# Side-chain swaps in a minibinder against the IS112 transposase

The target was the putative transposase for insertion sequence element IS112, possibly a single domain of it: MAGVITASEPSWIAPFSGLSPRQFGKLVTVLRREGADAVRKGRPWSLPLEDRALLVAAYWRTNLTMRQLAPLFGVSKSAADRIIDHLGPMLALQPRKRFAKDTVLIVDGTLVPTRDHTIAERSKNYRYSTNHQVVIDADTRLVVVVGRPLAGNRNDCKAWEESGAKAAVGKTLTIADGGYPGTGLVIPHRRERGQAGLPDWKEEHNKSHKQVRARVEHVFARMKTWKILRDCRLKGDGVHHAMLGIARMHNLALTG

The starting binder had 63 residues: IDYESKISVLKDNKAEFSRELNYMIRTGSASKELVADYQQMVSDYSIWIMKFWKKLAAQRAAQ

Predicted structure:
Amino acid sequence: MAGVITASEPSWIAPFSGLSPRQFGKLVTVLRREGADAVRKGRPWSLPLEDRALLVAAYWRTNLTMRQLAPLFGVSKSAADRIIDHLGPMLALQPRKRFAKDTVLIVDGTLVPTRDHTIAERSKNYRYSTNHQVVIDADTRLVVVVGRPLAGNRNDCKAWEESGAKAAVGKTLTIADGGYPGTGLVIPHRRERGQAGLPDWKEEHNKSHKQVRARVEHVFARMKTWKILRDCRLKGDGVHHAMLGIARMHNLALTG
Amino acid sequence: IDYESKISVLKDNKAEFSRELNYMIRTGSASKELVADYQQMVSDYSIWIMKFWKKLAAQRAAQ
């Protein structure tokens, strides 16, 4: 059965991946160097790497089921599953290891509704979800760290420490919202006991703080246009790989 | 290929994002950049739906 979607027709690339055909080509070149073409036991890949990468992007973008997606690429459901299992982790964002001394980072948590109950817990305000700590560079808006997923009811202070995100940023100046007290992160000023309100200079600092933090809210809104992050169908580490891969796509689109 | 089921999913996705986009515009609650991103994304869904509609029509003509 011949497929309908192919990376050799550039009009499919940008809508699914968020990347120009040139940027997509660079991504594929990197994946090939990383060994994405390695032959699986007794069965070479039926699709070229370009089509396999596009299949993963289309899945994350639309959240079509594997039964719906596979025929569009001319492969079986099980072949599509194998492509996502193999290539999803390879698409993952590599965490930034070093930060310039003057770098300012922003951290916040985002929840991903998920059907895999082994890592998600039901919260009062959410069905099953995972908490993902995401760190961006304040100036470039690039995602620099995605922490390991934790249960959706894990508060942001604990998620910051337990996800590996805290360790990854080290001592780099990192700002957060007021939900991170006691973490050492830069957070908005609060009224002290007995104050009717905040002094003007603290109010102005909080206003500036809120404006800078809006950058991470924009990143989350953009990432949530990837439908997999609104109802994740993947099991195990799949939600983490999707977050990392989407973050990589986001970064490549910014050319940053 | 069951193009109808795929078109149905894409239409549902588009409707969800269109409702969010309309809310952002009506309330002024989002930056111009985020509104533009959503406008592009809704446009992308329209293009996908049209491409699949063309494939469905061709499939029916071949029957």
């Amino acid at each position: 059965m011949a497929g309908v979607i192919t990376a050799s027709e550039p009009s499919w690339i940008a809508p699914f991946s968020g990347l120009s055909p040139r940027q997509f080509g660079k991504l594929v070149t990197v994946l090939r160097r990383e060994g994405a073409d390695a032959v699986r036991k007794g069965r070479p890949w039926s699709l070229p790497l370009e089509d396999r990468a596009l299949l993963v992007a289309a899945y994350w973008r639309t959240n079509l089921t594997m039964r719906q997606l596979a025929p569009l690429f001319g492969v079986s459901k099980s072949a599509a599953d194998r492509i996502i299992d193999h290539l999803g982790p390879m698409l993952a964002l590599q965490p930034r290891k070093r930060f310039a001394k003057d770098t300012v980072l922003i951290v916040d948590g985002t929840l991903v509704p998920t059907r895999d109950h082994t890592i998600a817990e039901r919260s009062k305000n959410y069905r099953y979800s995972t908490n993902h700590q995401v760190v961006i560079d304040a100036d470039t808006r690039l995602v620099v760290v995605v922490g390991r997923p934790l249960a959706g009811n894990r508060n942001d202070c604990k998620a910051w420490e337990e996800s590996g995100a805290k360790a990854a940023v080290g001592k780099t100046l990192t700002i957060a919202d007021g939900g991170y007290p006691g973490t050492g992160l830069v957070i908005p000023h609060r009224r002290e006991r007995g104050q009717a309100g905040l002094p003007d200079w603290k109010e102005e600092h909080n206003k500036s703080h809120k404006q800078v933090r809006a950058r991470v809210e924009h990143v989350f809104a953009r990432m949530k246009t990837w439908k997999i992050l609104r109802d994740c169908r993947l099991k195990g580490d799949g939600v983490h790989h999707a977050m990392l891969g989407i973050a990589r796509m986001h970064n490549l689109a910014l050319t940053g | 290929i069951d193009y109808e089921s795929k078109i149905s999913v894409l239409k549902d996705n588009k409707a969800e994002f269109s409702r969010e986009l309309n809310y952002m515009i009506r309330t002024g609650s989002a930056s111009k950049e985020l509104v533009a991103d959503y406008q592009q994304m809704v446009s992308d869904y329209s293009i996908w739906i049209m491409k699949f509609w063309k494939k469905l029509a061709a499939q029916r003509a071949a029957q």

The target site included a hydrophobic patch (Trp12, Pro15, Phe16, Leu64 and Leu72) and a basic stretch (Arg222, Lys227 and Arg230), with two binder helices lying across them. All structures and binding outcomes here came from prediction, and none was measured. Each step made one or more swaps in the template, the best design up to that point, and was judged against it.

Step 1. Serine went in place of Val9, which lay in the binder's first helix against target Leu64. The predicted loss was large. No reliable pose emerged, perhaps because a small polar side chain could not cover the leucine as valine had.

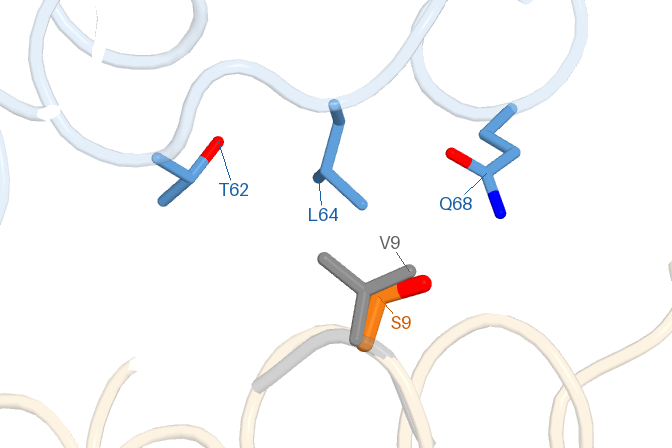
Serine in place of Val9, overlaid on the template's pose, with the old side chain gray, the new one orange, and target Thr62, Leu64 and Gln68 blue. Here and below, any dashes link polar atoms that lie close in one sampled model; only those that persist from model to model count as bonds in the text.

Step 2. Proline was tried in place of Asp37, a second-helix residue that hydrogen-bonded to target His218 and formed a salt bridge with Arg222. A large predicted loss followed, and the binder could not be placed with confidence. Proline removed the charge and, lacking a backbone amide hydrogen, probably also disturbed the helix.

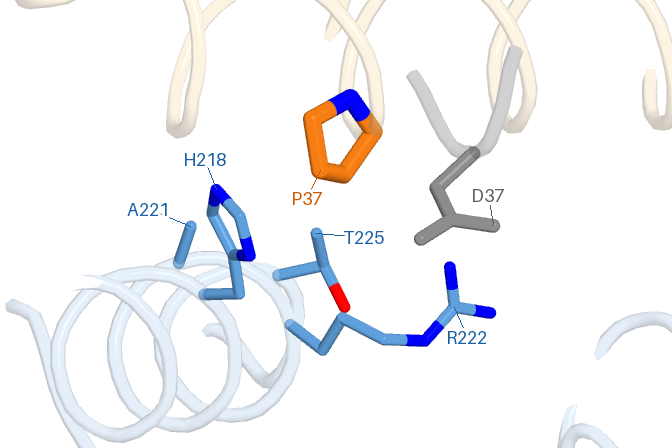
Proline in place of Asp37, near target His218 and Arg222.

Step 3. Three swaps came together: arginine in place of Tyr3, leucine in place of Phe17 and glutamine in place of Phe52. On the target, the first of these rings had touched Val4, the second Thr225, Lys227 and Arg230, and the third Trp12 and Leu72. The set brought a large predicted loss, with no dependable pose. Lost aromatic packing was a plausible cause, though no single swap could be blamed.

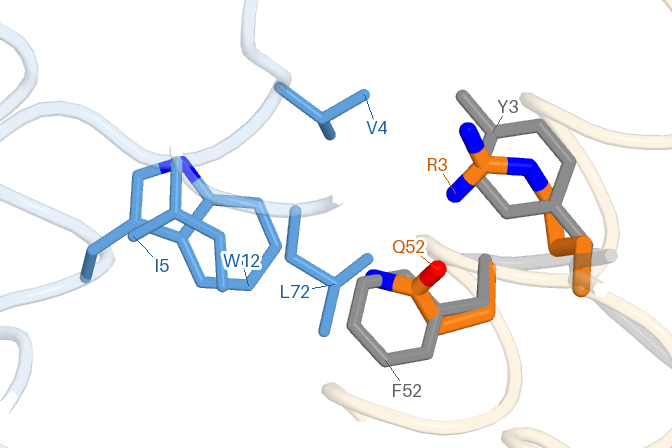
Glutamine in place of Phe52 and arginine in place of Tyr3, with target Val4, Trp12 and Leu72.

Step 4. Asparagine went in place of Ser31, a loop residue that only grazed target His218. The result was a large predicted loss. Asparagine found no lasting partner, and binder Leu34 and Asp37 both lost contacts with His218, suggesting that the loop influenced how the second helix sat.

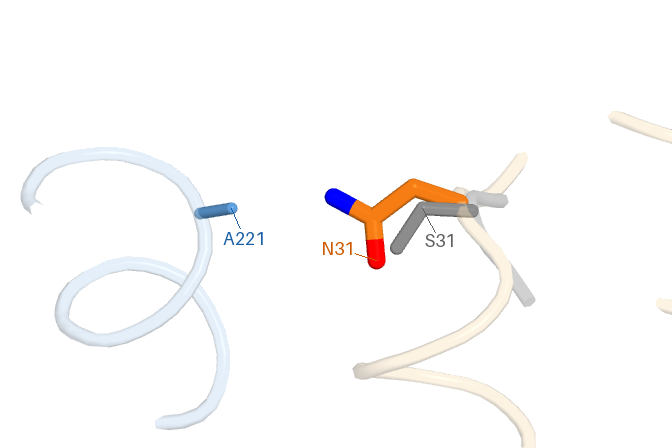
Asparagine in place of Ser31 near target Ala221, with the template overlaid on the variant's pose.

Step 5. Glutamine was put in place of Phe17, whose ring rested on target Thr225, Lys227 and Arg230. Predicted binding suffered a large loss. Glutamine reached only Thr225, and hydrogen bonds elsewhere to target Gln68, His218 and Arg230 disappeared. The ring had probably steadied the interface by covering the hydrocarbon stems of the lysine and arginine.

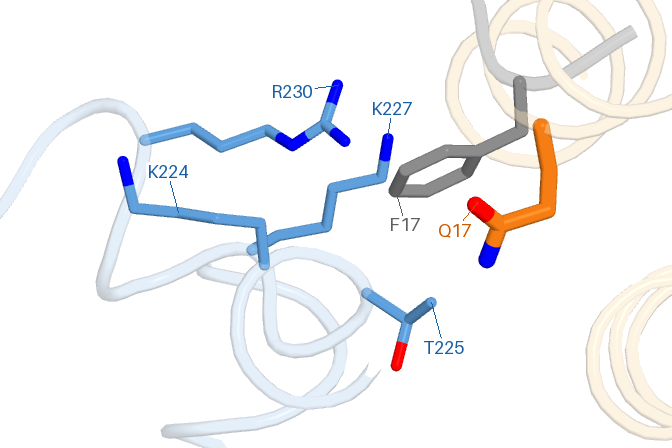
Glutamine in place of Phe17, beside target Thr225, Lys227 and Arg230.

Step 6. Histidine went in place of Glu20, a first-helix salt-bridge partner of target Arg230. This gave a large predicted loss and left the pose uncertain. Histidine, being mostly neutral, presumably could not replace the carboxylate's attraction to arginine.

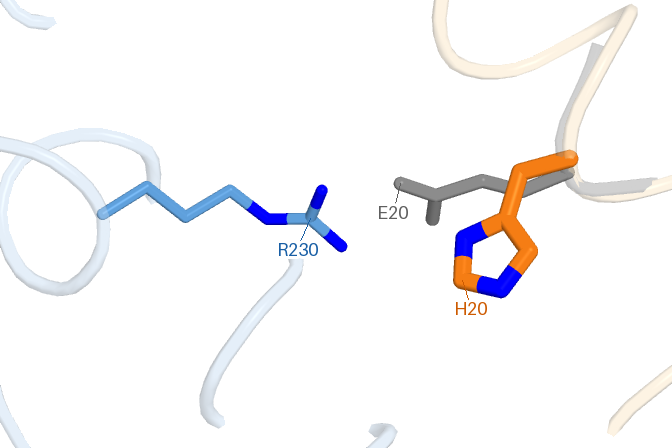
Histidine in place of Glu20, overlaid on the template's pose beside target Arg230.

Step 7. Threonine was tried in place of Tyr45, which brushed target Arg61, Thr62 and Lys227 from the second helix. The predicted loss was large, and no convincing pose remained. Such light contacts did not explain it, though threonine's branched side chain may have suited the helix poorly.

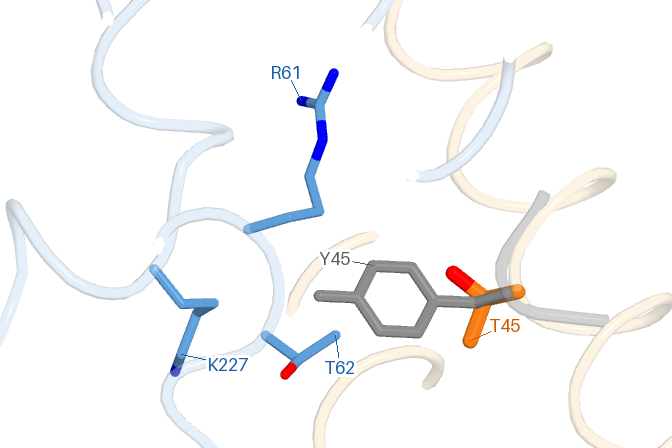
Threonine in place of Tyr45, overlaid on the template's pose near target Arg61, Thr62 and Lys227.

Step 8. Isoleucine went in place of Lys6, a first-helix residue that lay against target Gln68 and Leu72 and hydrogen-bonded to the Gln68 backbone. A large predicted gain made this the template. Isoleucine kept both packing partners and added target Leu64, while binder Ser5 took up hydrogen bonding to Gln68. A nonpolar side chain likely suited the two leucines better than a charged one, outweighing a lost hydrogen bond between binder Tyr38 and target Arg230.

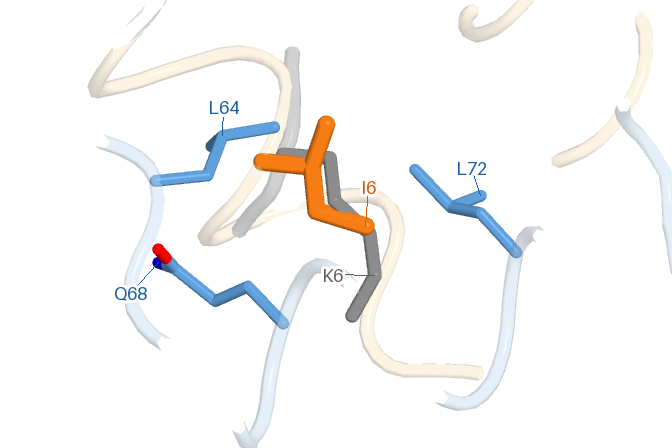
Isoleucine in place of Lys6, among target Leu64, Gln68 and Leu72.

Step 9. Tyrosine was put in place of Phe52, which met target Trp12 and Leu72 from the second helix. The added hydroxyl brought a large predicted loss. The ring kept both partners, so its contacts offered little explanation, but burying a polar group there may have been costly.

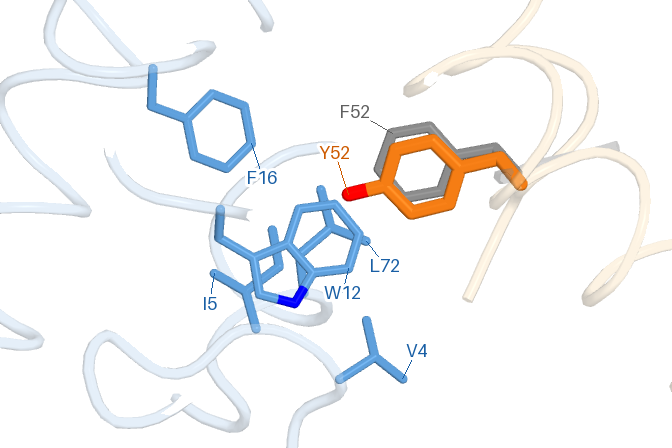
Tyrosine in place of Phe52, near target Trp12, Phe16 and Leu72.

Step 10. Leucine went in place of Ser31, the loop residue just within reach of target His218. Predicted binding was essentially unchanged, and the template kept serine. Leucine settled against His218, while binder Tyr38 lost its hydrogen bond to the backbone of target Ala221. The loop apparently had room for a larger residue, so size alone could not explain the asparagine result.

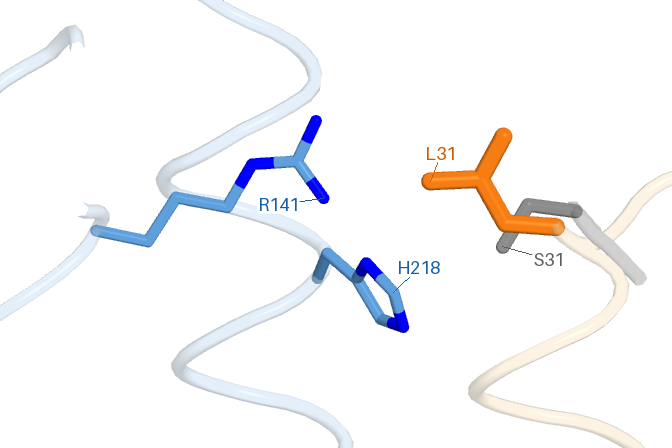
Leucine in place of Ser31, with target Arg141 and His218.

Step 11. Leucine was tried in place of Asn13, which hydrogen-bonded from the first helix to target Lys227 and the Thr62 backbone. The outcome was a large predicted loss. Leucine touched those residues and target Arg61, but its side chain could form neither bond, and the binder shifted. Asparagine's amide had probably helped fix the helix's position.

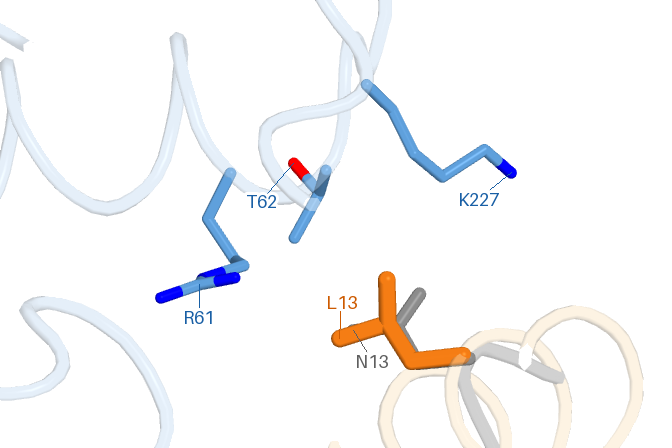
Leucine in place of Asn13 near target Arg61, Thr62 and Lys227, with the template overlaid on the variant's pose.

Step 12. This step combined aspartate in place of Glu16, arginine in place of Asp44 and serine in place of Tyr45. Glu16 had formed salt bridges with target Lys227 and Arg230, Asp44 had touched target Pro15, and Tyr45 had made only glancing contacts. Together they produced a large predicted loss. In a different pose, Asp16 bridged only to Lys227, Arg44 met target Ser11 and Pro15, and Ser45 scarcely reached Pro15. The shorter acid may have contributed, but so may the removal of Tyr45, given step 7.

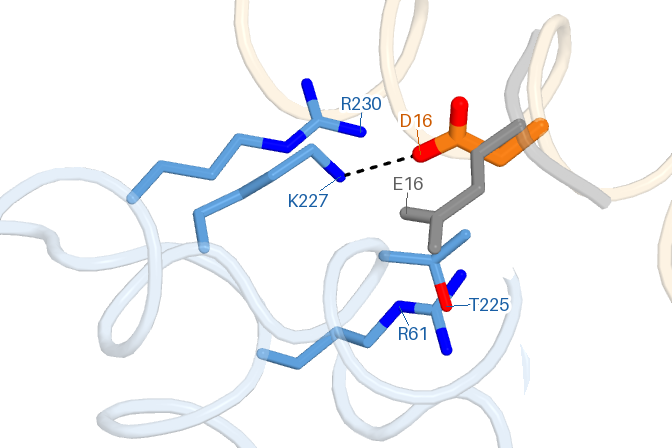
Aspartate in place of Glu16 near target Lys227 and Arg230, with the template overlaid on the variant's pose.

Step 13. Glutamate went in place of Asn13, histidine in place of Leu34 and tryptophan in place of Asp37. On the target, the old residues had respectively bonded to Thr62 and Lys227, covered His218 and Ala221, and paired with Arg222. A predicted loss resulted. All three replacements still touched the target, but the hydrogen bonds at 13, the His218 contact at 34 and the salt bridge at 37 were gone. Packing seemingly did not replace the polar links, although the individual effects could not be separated.

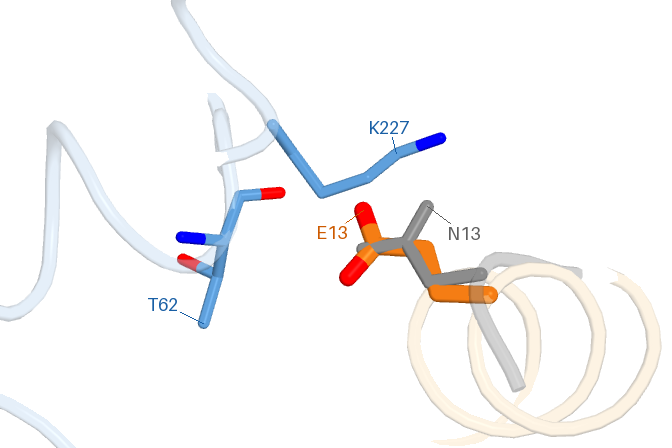
Glutamate in place of Asn13, beside target Thr62 and Lys227.

Step 14. Tryptophan was put in place of Tyr38, a second-helix residue that leaned on target Thr225 and hydrogen-bonded to the Ala221 backbone. The prediction held about level, so the template stayed. Tryptophan lay against both residues without that bond, its broader ring perhaps compensating.

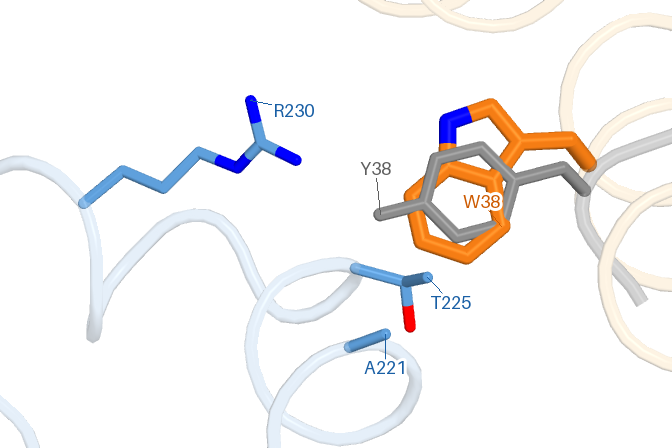
Tryptophan in place of Tyr38, near target Ala221, Thr225 and Arg230.

Step 15. Threonine went in place of Leu10, valine in place of Met41 and leucine in place of Trp48. On the target, the first had touched Thr62, the second Thr225, and the third Trp12, Pro15, Phe16 and Thr62. The combination gave a predicted gain and became the template. Thr10 made no consistent contact, Val41 kept Thr225, and Leu48 kept all but Thr62. Binder Ile47 and Lys51 gained packing against target Pro15 and Ser11, respectively. Smaller side chains may have let the helices seat better, but no swap could be credited alone.

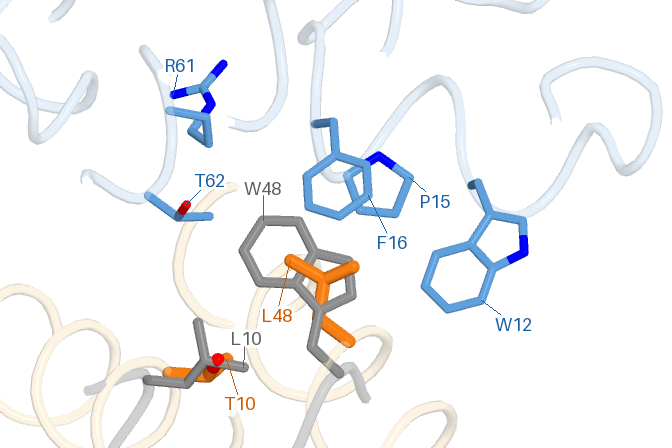
Leucine in place of Trp48 and threonine in place of Leu10, with target Trp12, Pro15, Phe16 and Thr62.

The best design, a large predicted gain over the start, carried Ile6, Thr10, Val41 and Leu48: IDYESIISVTKDNKAEFSRELNYMIRTGSASKELVADYQQVVSDYSILIMKFWKKLAAQRAAQ

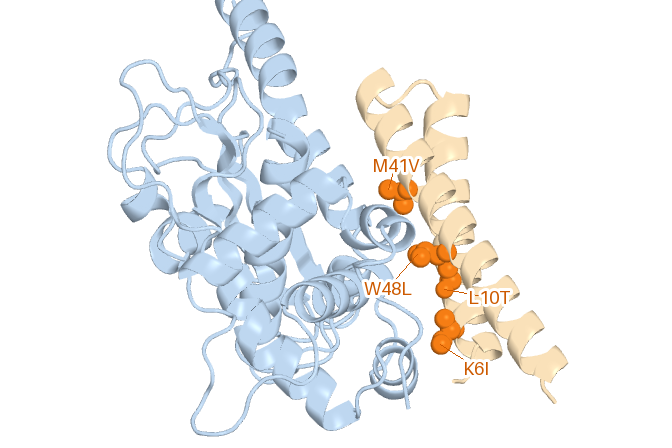
The final complex, with the target pale blue, the binder pale orange, and side chains that differ from the start as orange spheres.

Over the target's hydrophobic patch, the predictions favored nonpolar binder residues: isoleucine at 6 and valine at 9 against Leu64, and phenylalanine at 52 against Trp12 and Leu72. Leucine at 48 was favored together with threonine at 10 and valine at 41. Along the target's basic stretch, they favored phenylalanine at 17, a hydrogen-bonding asparagine at 13, and glutamate at 20 facing Arg230. Acids at 16 and 37 also appeared useful, on less direct evidence, and either tyrosine or tryptophan served at 38.

The predictions argued against polar swaps at binder positions 9, 17 and 52, a charged lysine at 6, and proline at 37. They also disfavored asparagine at 31 and threonine at 45, so even positions with little target contact were not free to vary.